The target was a DUF721 domain-containing protein from Burkholderiales, possibly represented by a single domain. Its site was a largely hydrophobic patch of helices and a loop, bordered by basic residues. The binder was a 124-residue nanobody.

Target sequence: MIPLEQAVRASTVLSAITQRVAQSQQLLQLTLPLLPPTLRDQVAAGPLDDGVWCVLVNNPAASSKLRQLAPTLLQALQSSGQPVASLRIKVRQHAAG

Starting nanobody sequence: QVQLQESGGGLVQAGGSLRLSCATSTHSSSVDSMAWFRQAPGKEREFVAVLVELFEKIDYANSVKNRFTISRDNAKNTVYLQMNSLKPEDTAVYYCAAGRFSLRPTRPESYDNWGQGTQVTVSS

Modelled complex:
């Protein structure tokens, strides 16, 4: 007998979304301790889709710094077996009105 | 392909200080991490400190925190280990190591370039 939570997660659409979120959060947890302390507060996980991991940053300075680190970071993630082919860095929009 | 040469070891009294140097053959883009390890007779090679300059990351073994400082002089392609408040248990051969950025920088297998080591002996 499959528990209700597992049956909900097994639905095609919901399960796919849940896996992508979990994978992206796992990548973020691996990445944060590697980053300079001042950058850690400036990054958030975005979508992981077809091996493209989007990392959201708070401002253009954080974007520039993370872009500088990205090739080295990507190599380290790949060497540890993570399913990331490339990084996409986006400055997140301010939501406040 | 990076060649490493340690210097600065020697005999020192407990409570004393030494500064180790590690000269690198070049400032190579293939080297992301510089680390110090040490090995006492009959013991495994043990992590001491690591510096990853691009990531502004420095970390230390708990046994040496607040006593040892790793630093780099890019103009001289040299990494230093300043060792203060030395204890007899710090006696070991100290090795400089270089490698690519790794999720496990405290593991010796993360480094593929090693110096020949310099002896540090701390007398009681």
């Amino acid at each position: 007998m499959i528990p209700l939570e597992q049956a909900v997660r097994a639905s095609t659409v919901l399960s796919a979304i849940t896996q992508r979120v979990a994978q992206s959060q796992q990548l973020l947890q691996l990445t944060l301790p590697l980053l300079p302390p001042t950058l850690r507060d400036q990054v958030a996980a975005g979508p992981l889709d077809d091996g493209v991991w989007c990392v959201l940053v708070n401002n253009p300075a954080a974007s520039s710094k993370l872009r500088q680190l990205a090739p080295t970071l990507l190599q380290a993630l790949q060497s540890s077996g993570q399913p990331v082919a490339s990084l996409r860095i986006k400055v997140r929009q301010h939501a406040a009105g | 392909q990076v060649q490493l040469q340690e210097s600065g070891g020697g005999l020192v009294q407990a409570g004393g200080s030494l500064r180790l140097s590690c000269a690198t053959s070049t400032h190579s883009s293939s080297v992301d991490s510089m680390a110090w390890f040490r090995q006492a007779p009959g013991k495994e090679r043990e992590f001491v400190a690591v510096l990853v300059e691009l990531f502004e990351k420095i970390d230390y073994a708990n046994s040496v925190k607040n006593r040892f400082t790793i630093s780099r002089d890019n103009a001289k392609n040299t990494v230093y280990l300043q060792m203060n408040s030395l204890k007899p248990e710090d006696t070991a051969v100290y090795y400089c190591a270089a490698g690519r950025f790794s999720l496990r920088p405290t593991r010796p297998e993360s480094y593929d370039n090693w110096g020949q080591g310099t002896q540090v002996t701390v007398s009681s």

All structures and binding effects described here were computed, not measured. Numbering is sequential along each chain and follows no antibody scheme. Each candidate carried changes to the best design so far, the incumbent, and was compared with it.

Initially, the binder's CDR2 (Leu54 to Lys57) met the target around Pro36 and Leu69, while CDR3 (Arg100, Phe101 and Leu103) reached target Leu34 and the helix from Thr72 to Ser80. CDR1 contributed Asp32.

## Candidate 1

With K57M and R100S, predicted affinity fell. Binder Lys57 had hydrogen-bonded to the backbone of target Pro33, despite lying near the like-charged Arg40, and binder Arg100 had rested against target Gln75. Methionine cannot donate that bond and serine has little reach, so either loss may have mattered. No reliable pose emerged.

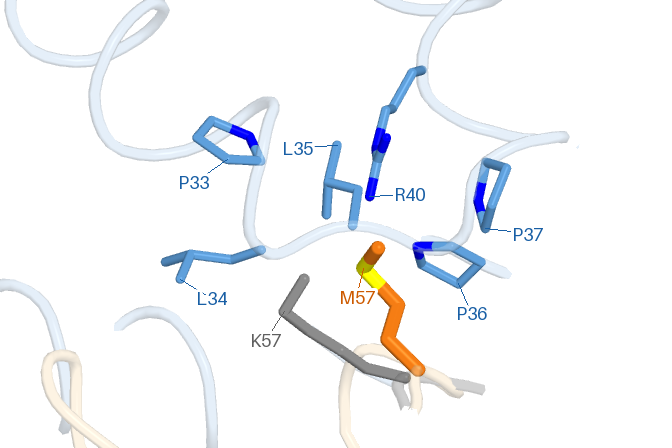
K57M overlaid on the earlier pose near target Pro33 and Arg40, with the old side chain gray, the new one orange and target residues blue. Each close-up shows one of several predicted models, with close polar atoms joined by dashes; the text follows the consensus of the predictions, so the two can differ.

## Candidate 2

The affinity of the F55G/E56D variant was estimated to be lower than the incumbent's. Binder Phe55 had contacted target Leu35, Leu69, Thr72 and Leu73, while Glu56 lay against target Pro36 and formed a salt bridge with Lys65. The variant's placement was uncertain, but glycine presumably left the hydrophobic patch uncovered, and the shorter aspartate may have strained the bridge.

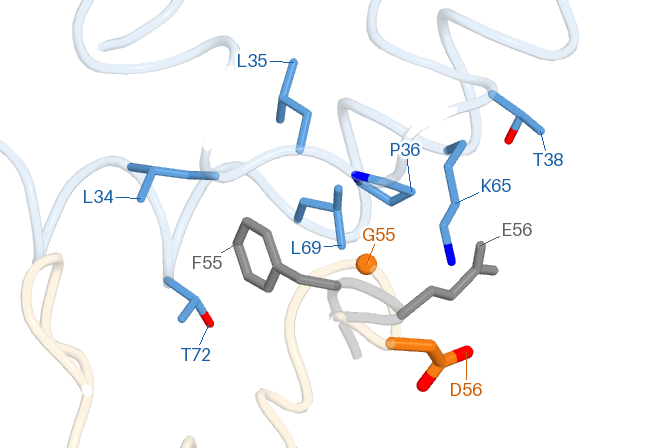
F55G and E56D overlaid on the earlier pose near target Leu35, Pro36, Lys65 and Leu69.

## Candidate 3

For S28T with K57Y, modelled affinity was much higher, and this design became the incumbent. Binder position 28 made no stable contact with either side chain. Tyr57 exchanged the hydrogen bond to target Pro33 for packing against Leu34 and removed a positive charge near Arg40, a plausible source of the gain. Binder Leu54, Phe101 and Pro105 also picked up target Thr72, Leu73 and Leu34, respectively, while Leu103 lost Leu34.

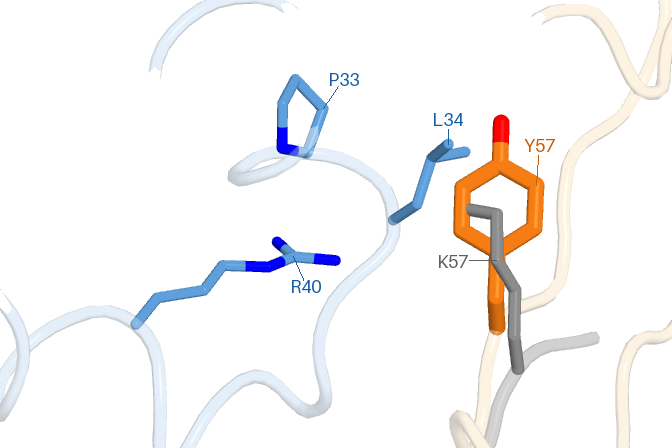
K57Y beside target Pro33, Leu34 and Arg40.

## Candidate 4

M34Y and Y57K together strongly disfavored predicted binding, and no dependable pose was found. Binder Met34 had made no lasting contact with the target. Restoring lysine at 57 removed the ring that had met target Leu34 and presumably returned a charge beside Arg40, although an indirect effect of Tyr34 could not be excluded.

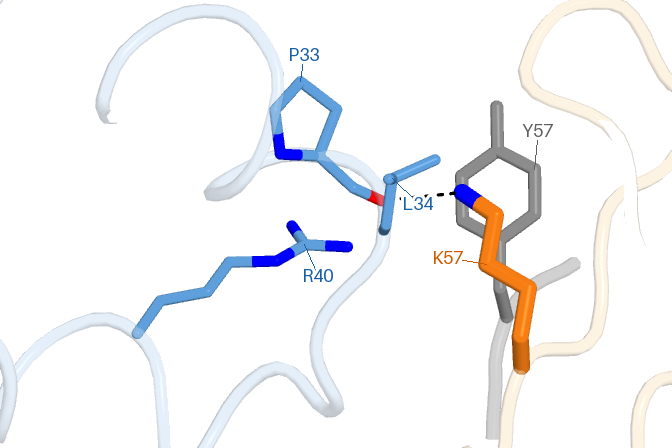
Y57K near target Pro33, Leu34 and Arg40.

## Candidate 5

With F55L and L103Y, computed affinity dropped sharply. In the incumbent, binder Phe55 touched target Leu34 as well as its original partners, and Leu103 sat against target Ala76, Leu77 and Ser80. Leucine may have covered too little at 55, or tyrosine may have been too bulky at 103; the uncertain pose could not distinguish these possibilities.

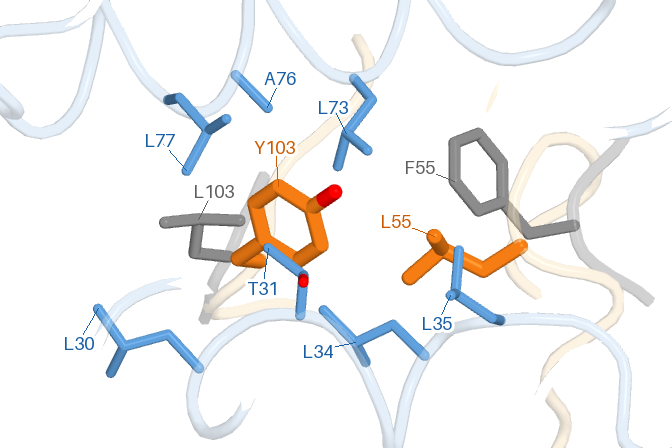
F55L and L103Y overlaid on the earlier pose near target Leu34, Leu35, Ala76 and Leu77.

## Candidate 6

The F55R/E56K variant was estimated to bind far more weakly than the incumbent, and could not be placed with confidence. Arginine put a charge where the binder's ring had met target leucines, and lysine reversed the charge that had paired with target Lys65. Both were probably poor matches for a greasy surface with a basic rim.

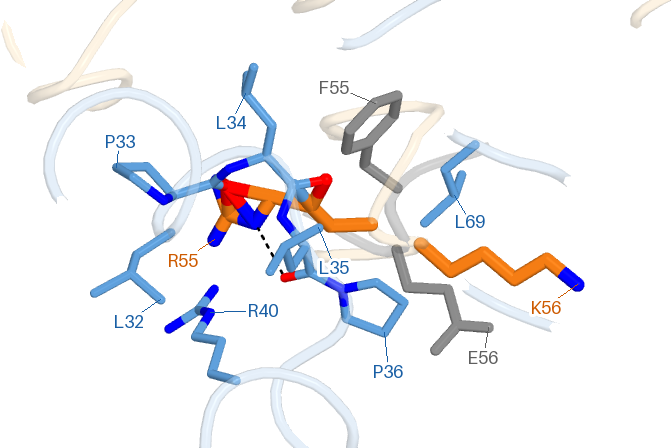
F55R and E56K near target Leu35, Pro36, Arg40 and Leu69.

## Candidate 7

For S33I with L103F, predicted affinity was much lower, with no trustworthy pose. Binder Ser33 had no persistent target contact, whereas Leu103 had fitted against target Ala76, Leu77 and Ser80. A second aromatic at 103 faring poorly suggested limited room there, though isoleucine might also have disturbed CDR1.

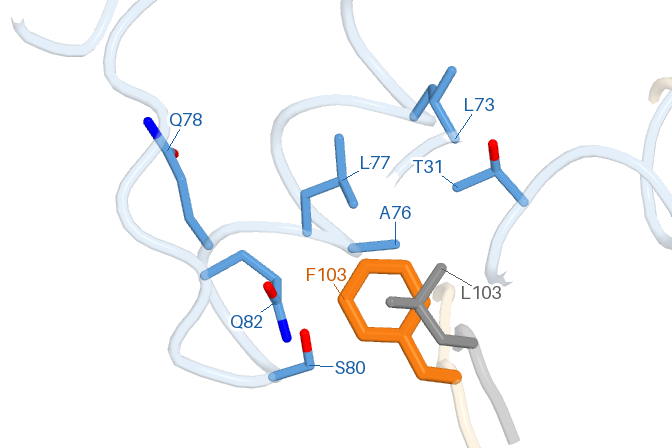
L103F overlaid on the earlier pose near target Ala76, Leu77 and Ser80.

## Candidate 8

Y57K combined with F101L favored modelled binding, and both changes were carried forward. Binder Lys57 gave up target Leu34 and recovered its hydrogen bond to Pro33, again near Arg40. Leu101 kept target Leu34, Thr72 and Ala76 but lost Leu73. Binder Asp32 regained target Thr72 as Leu54 left it, and Leu103 shifted from target Ala76 and Leu77 toward Leu34.

Y57K had also appeared in candidate 4, so its value seemed to depend on context. The smaller residue at 101 may have let the loops settle in a way that suited lysine.

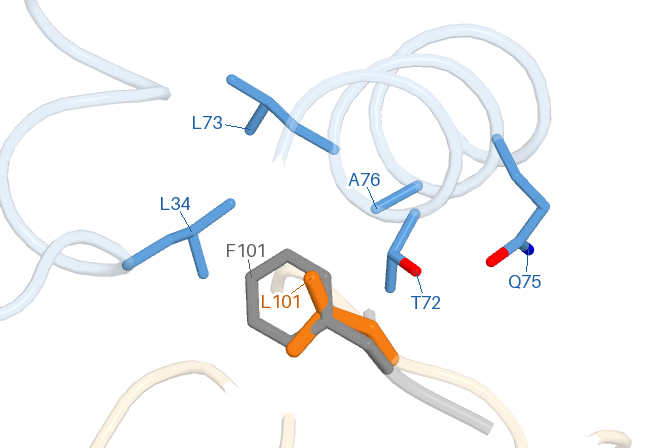
F101L among target Leu34, Thr72, Leu73 and Ala76.

## Candidate 9

With S33A and M34Y, predicted affinity stayed about where it was, and the incumbent was retained. Neither CDR1 position engaged the target consistently before or after, although binder Leu103 regained target Ala76. The tolerance of Tyr34 here made it a less likely explanation for candidate 4.

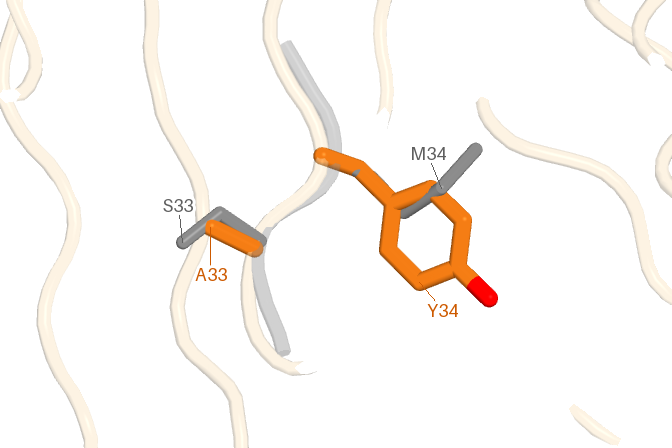
S33A and M34Y, with no target residue close enough to draw.

## Candidate 10

The affinity of the T28S/S33A variant was estimated to be close to the incumbent's, and neither change was kept. These small CDR1 side chains made no stable target contacts in either form. The result suggested that the gain in candidate 3 had owed more to Tyr57 than to Thr28.

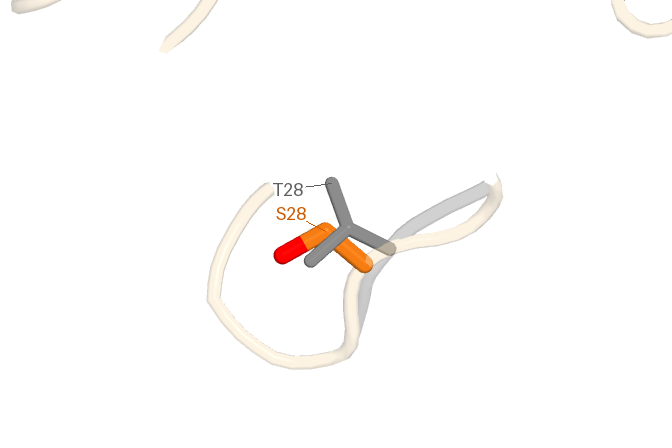
T28S, with no target residue near enough to be shown.

## Candidate 11

For D32H, F55E, K57M and L103V together, computed affinity was far lower, and the pose was unresolved. The original binder residues had contacted, respectively, target Thr72, the leucine-rich patch, the Pro33 backbone, and Leu30, Leu34 and Ser80. Placing glutamate among leucines was probably costly, but the simultaneous changes prevented attribution.

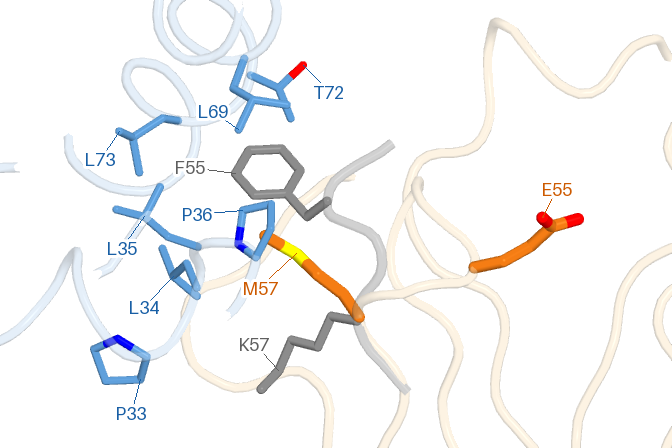
F55E and K57M overlaid on the earlier pose near target Pro33, Leu35, Leu69 and Leu73.

## Candidate 12

R100A and S102Q in CDR3 markedly disfavored predicted binding and gave no convincing pose. Binder Arg100 had lain against target Gln75, while Ser102 only grazed target Leu34. As in candidate 1, shortening residue 100 may have removed useful packing; the longer glutamine may also have crowded the loop.

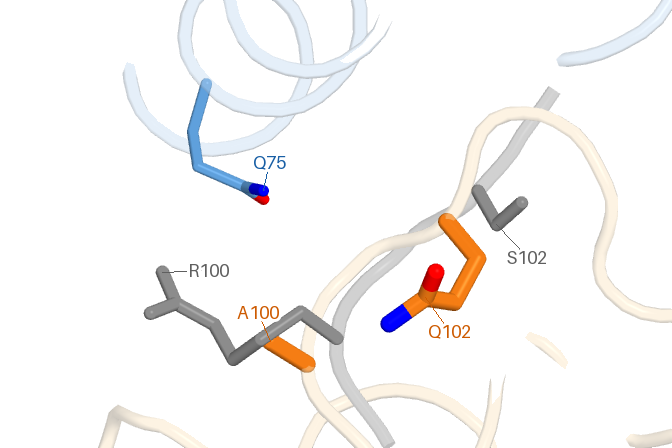
R100A and S102Q overlaid on the earlier pose near target Gln75.

## Candidate 13

With F55S and L103Y, modelled affinity fell steeply, leaving the binder's placement in doubt. Serine offered a small polar group where Phe55 had spanned target Leu34, Leu35, Leu69, Thr72 and Leu73. Tyrosine added bulk where Leu103 had met target Leu30, Leu34 and Ser80. Either could have disrupted the hydrophobic fit.

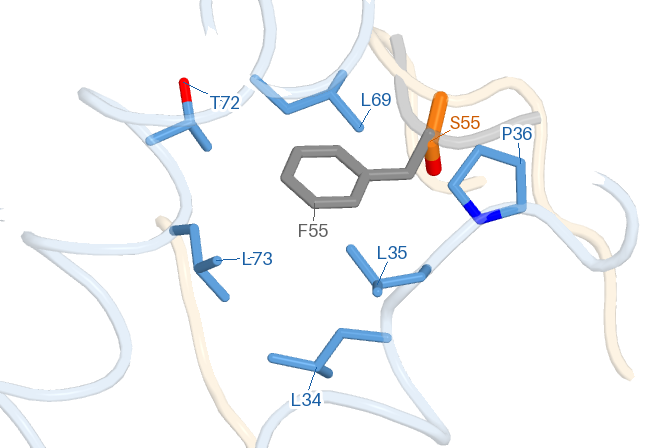
F55S overlaid on the earlier pose near target Leu34, Leu35, Leu69 and Leu73.

## Candidate 14

The D32I/L54N variant was estimated to have much lower affinity than the incumbent, and no reliable complex was obtained. Binder Asp32 had touched target Thr72, and Leu54 had covered target Gln68 and Leu69. Polar asparagine probably suited Leu69 poorly, though the branched, nonpolar isoleucine at 32 may have contributed.

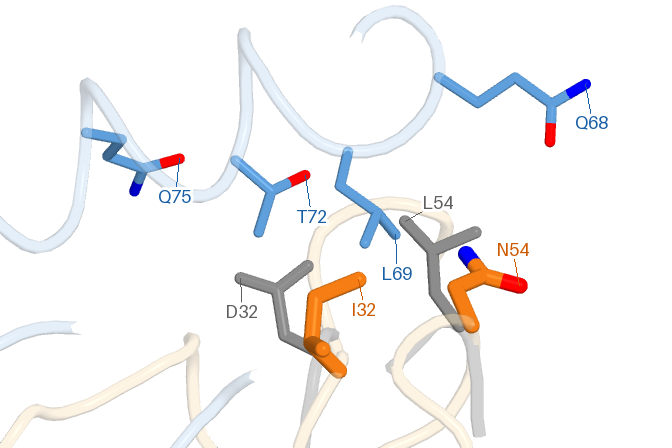
D32I and L54N near target Gln68, Leu69 and Thr72.

## Candidate 15

For V52S with L101F, predicted affinity was far lower, and the pose was uncertain. Binder Val52 had no consistent target contact, while Leu101 had met target Leu34, Thr72 and Ala76. The variant restored the pairing of Phe101 with Lys57, shared by the starting design and candidate 4, which may have fitted less well. Serine could also have weakened the support for CDR2.

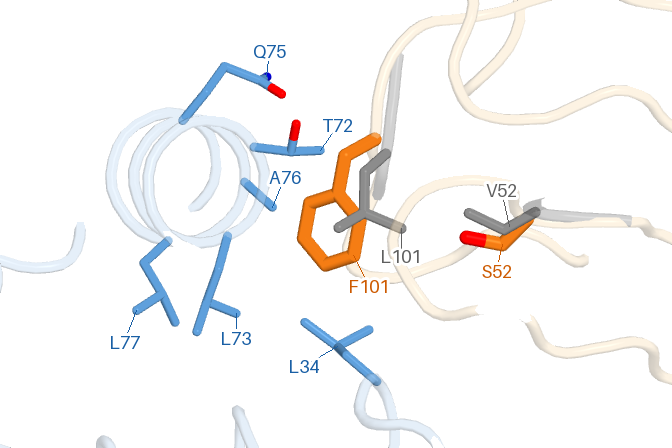
V52S and L101F overlaid on the earlier pose near target Leu34, Thr72 and Ala76.

## Candidate 16

T28S, M34Y, V52I and L101V together favored computed binding, and all were adopted. Binder positions 28 and 34 still made no stable target contact, while Ile52 now brushed target Leu34. Val101 kept target Leu34 and Thr72, lost Ala76 and formed a backbone hydrogen bond to Gln75. Binder Leu103 moved from target Leu34 onto Ala76 and Leu77, Leu54 exchanged target Gln68 for Thr72, and Asp32 lost Thr72.

The compact valine may have let CDR3 sit closer to the helix. Since T28S and M34Y had appeared in neutral candidates, positions 52 and 101 were the likelier contributors, although neither was isolated.

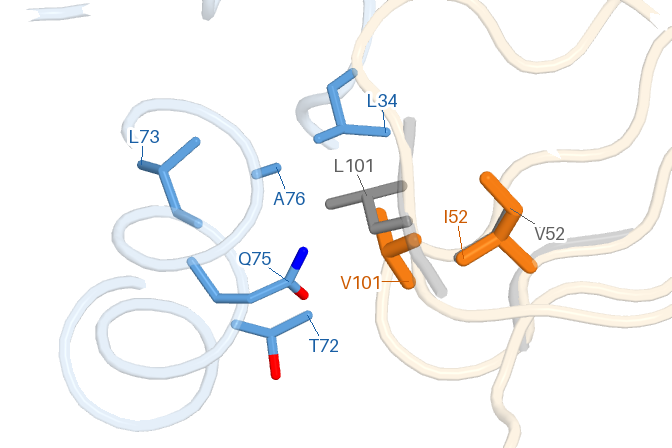
V52I and L101V near target Leu34, Thr72 and Gln75.

## Final design and preferences of the target

Candidate 16 was the best design overall, differing from the start by M34Y, V52I and F101V. Its predicted binding was far better than the starting design's, though its modelled interface was only moderately confident.

Final nanobody sequence: QVQLQESGGGLVQAGGSLRLSCATSTHSSSVDSYAWFRQAPGKEREFVAVLIELFEKIDYANSVKNRFTISRDNAKNTVYLQMNSLKPEDTAVYYCAAGRVSLRPTRPESYDNWGQGTQVTVSS

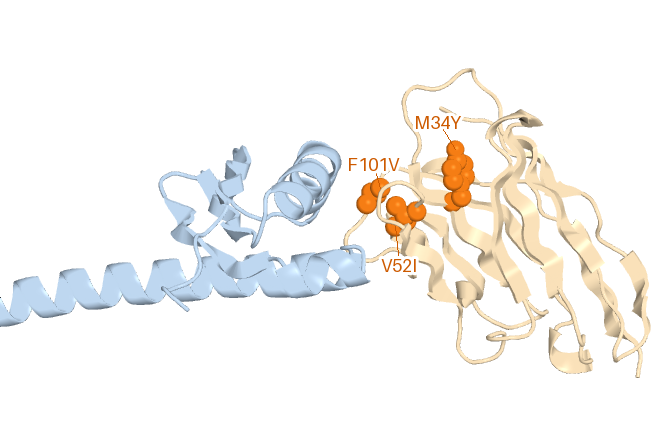
The final complex, with the target pale blue, the binder pale orange and side chains that differ from the start as orange spheres.

The predictions favored hydrophobic coverage of the target's leucines, with polar contacts at the margins. In CDR2, this meant Phe55 across target Leu34, Leu35, Leu69, Thr72 and Leu73, Leu54 against Leu69 and Thr72, and Glu56 paired with Lys65. Binder position 57 accommodated tyrosine against target Leu34 when Phe101 was present, or lysine bonded to the Pro33 backbone when residue 101 was smaller.

In CDR3, the predictions favored the long Arg100 against target Gln75, a compact aliphatic residue at 101, and Leu103 against target Leu30, Ala76, Leu77 and Ser80. Binder positions 28, 33 and 34 appeared to tolerate some variation.

Changes to avoid, according to the predictions, were replacing Phe55, shortening Glu56 or reversing its charge, making Leu54 polar, truncating Arg100 and placing an aromatic at 103. Each was tested only alongside other changes, so these preferences remain inferences.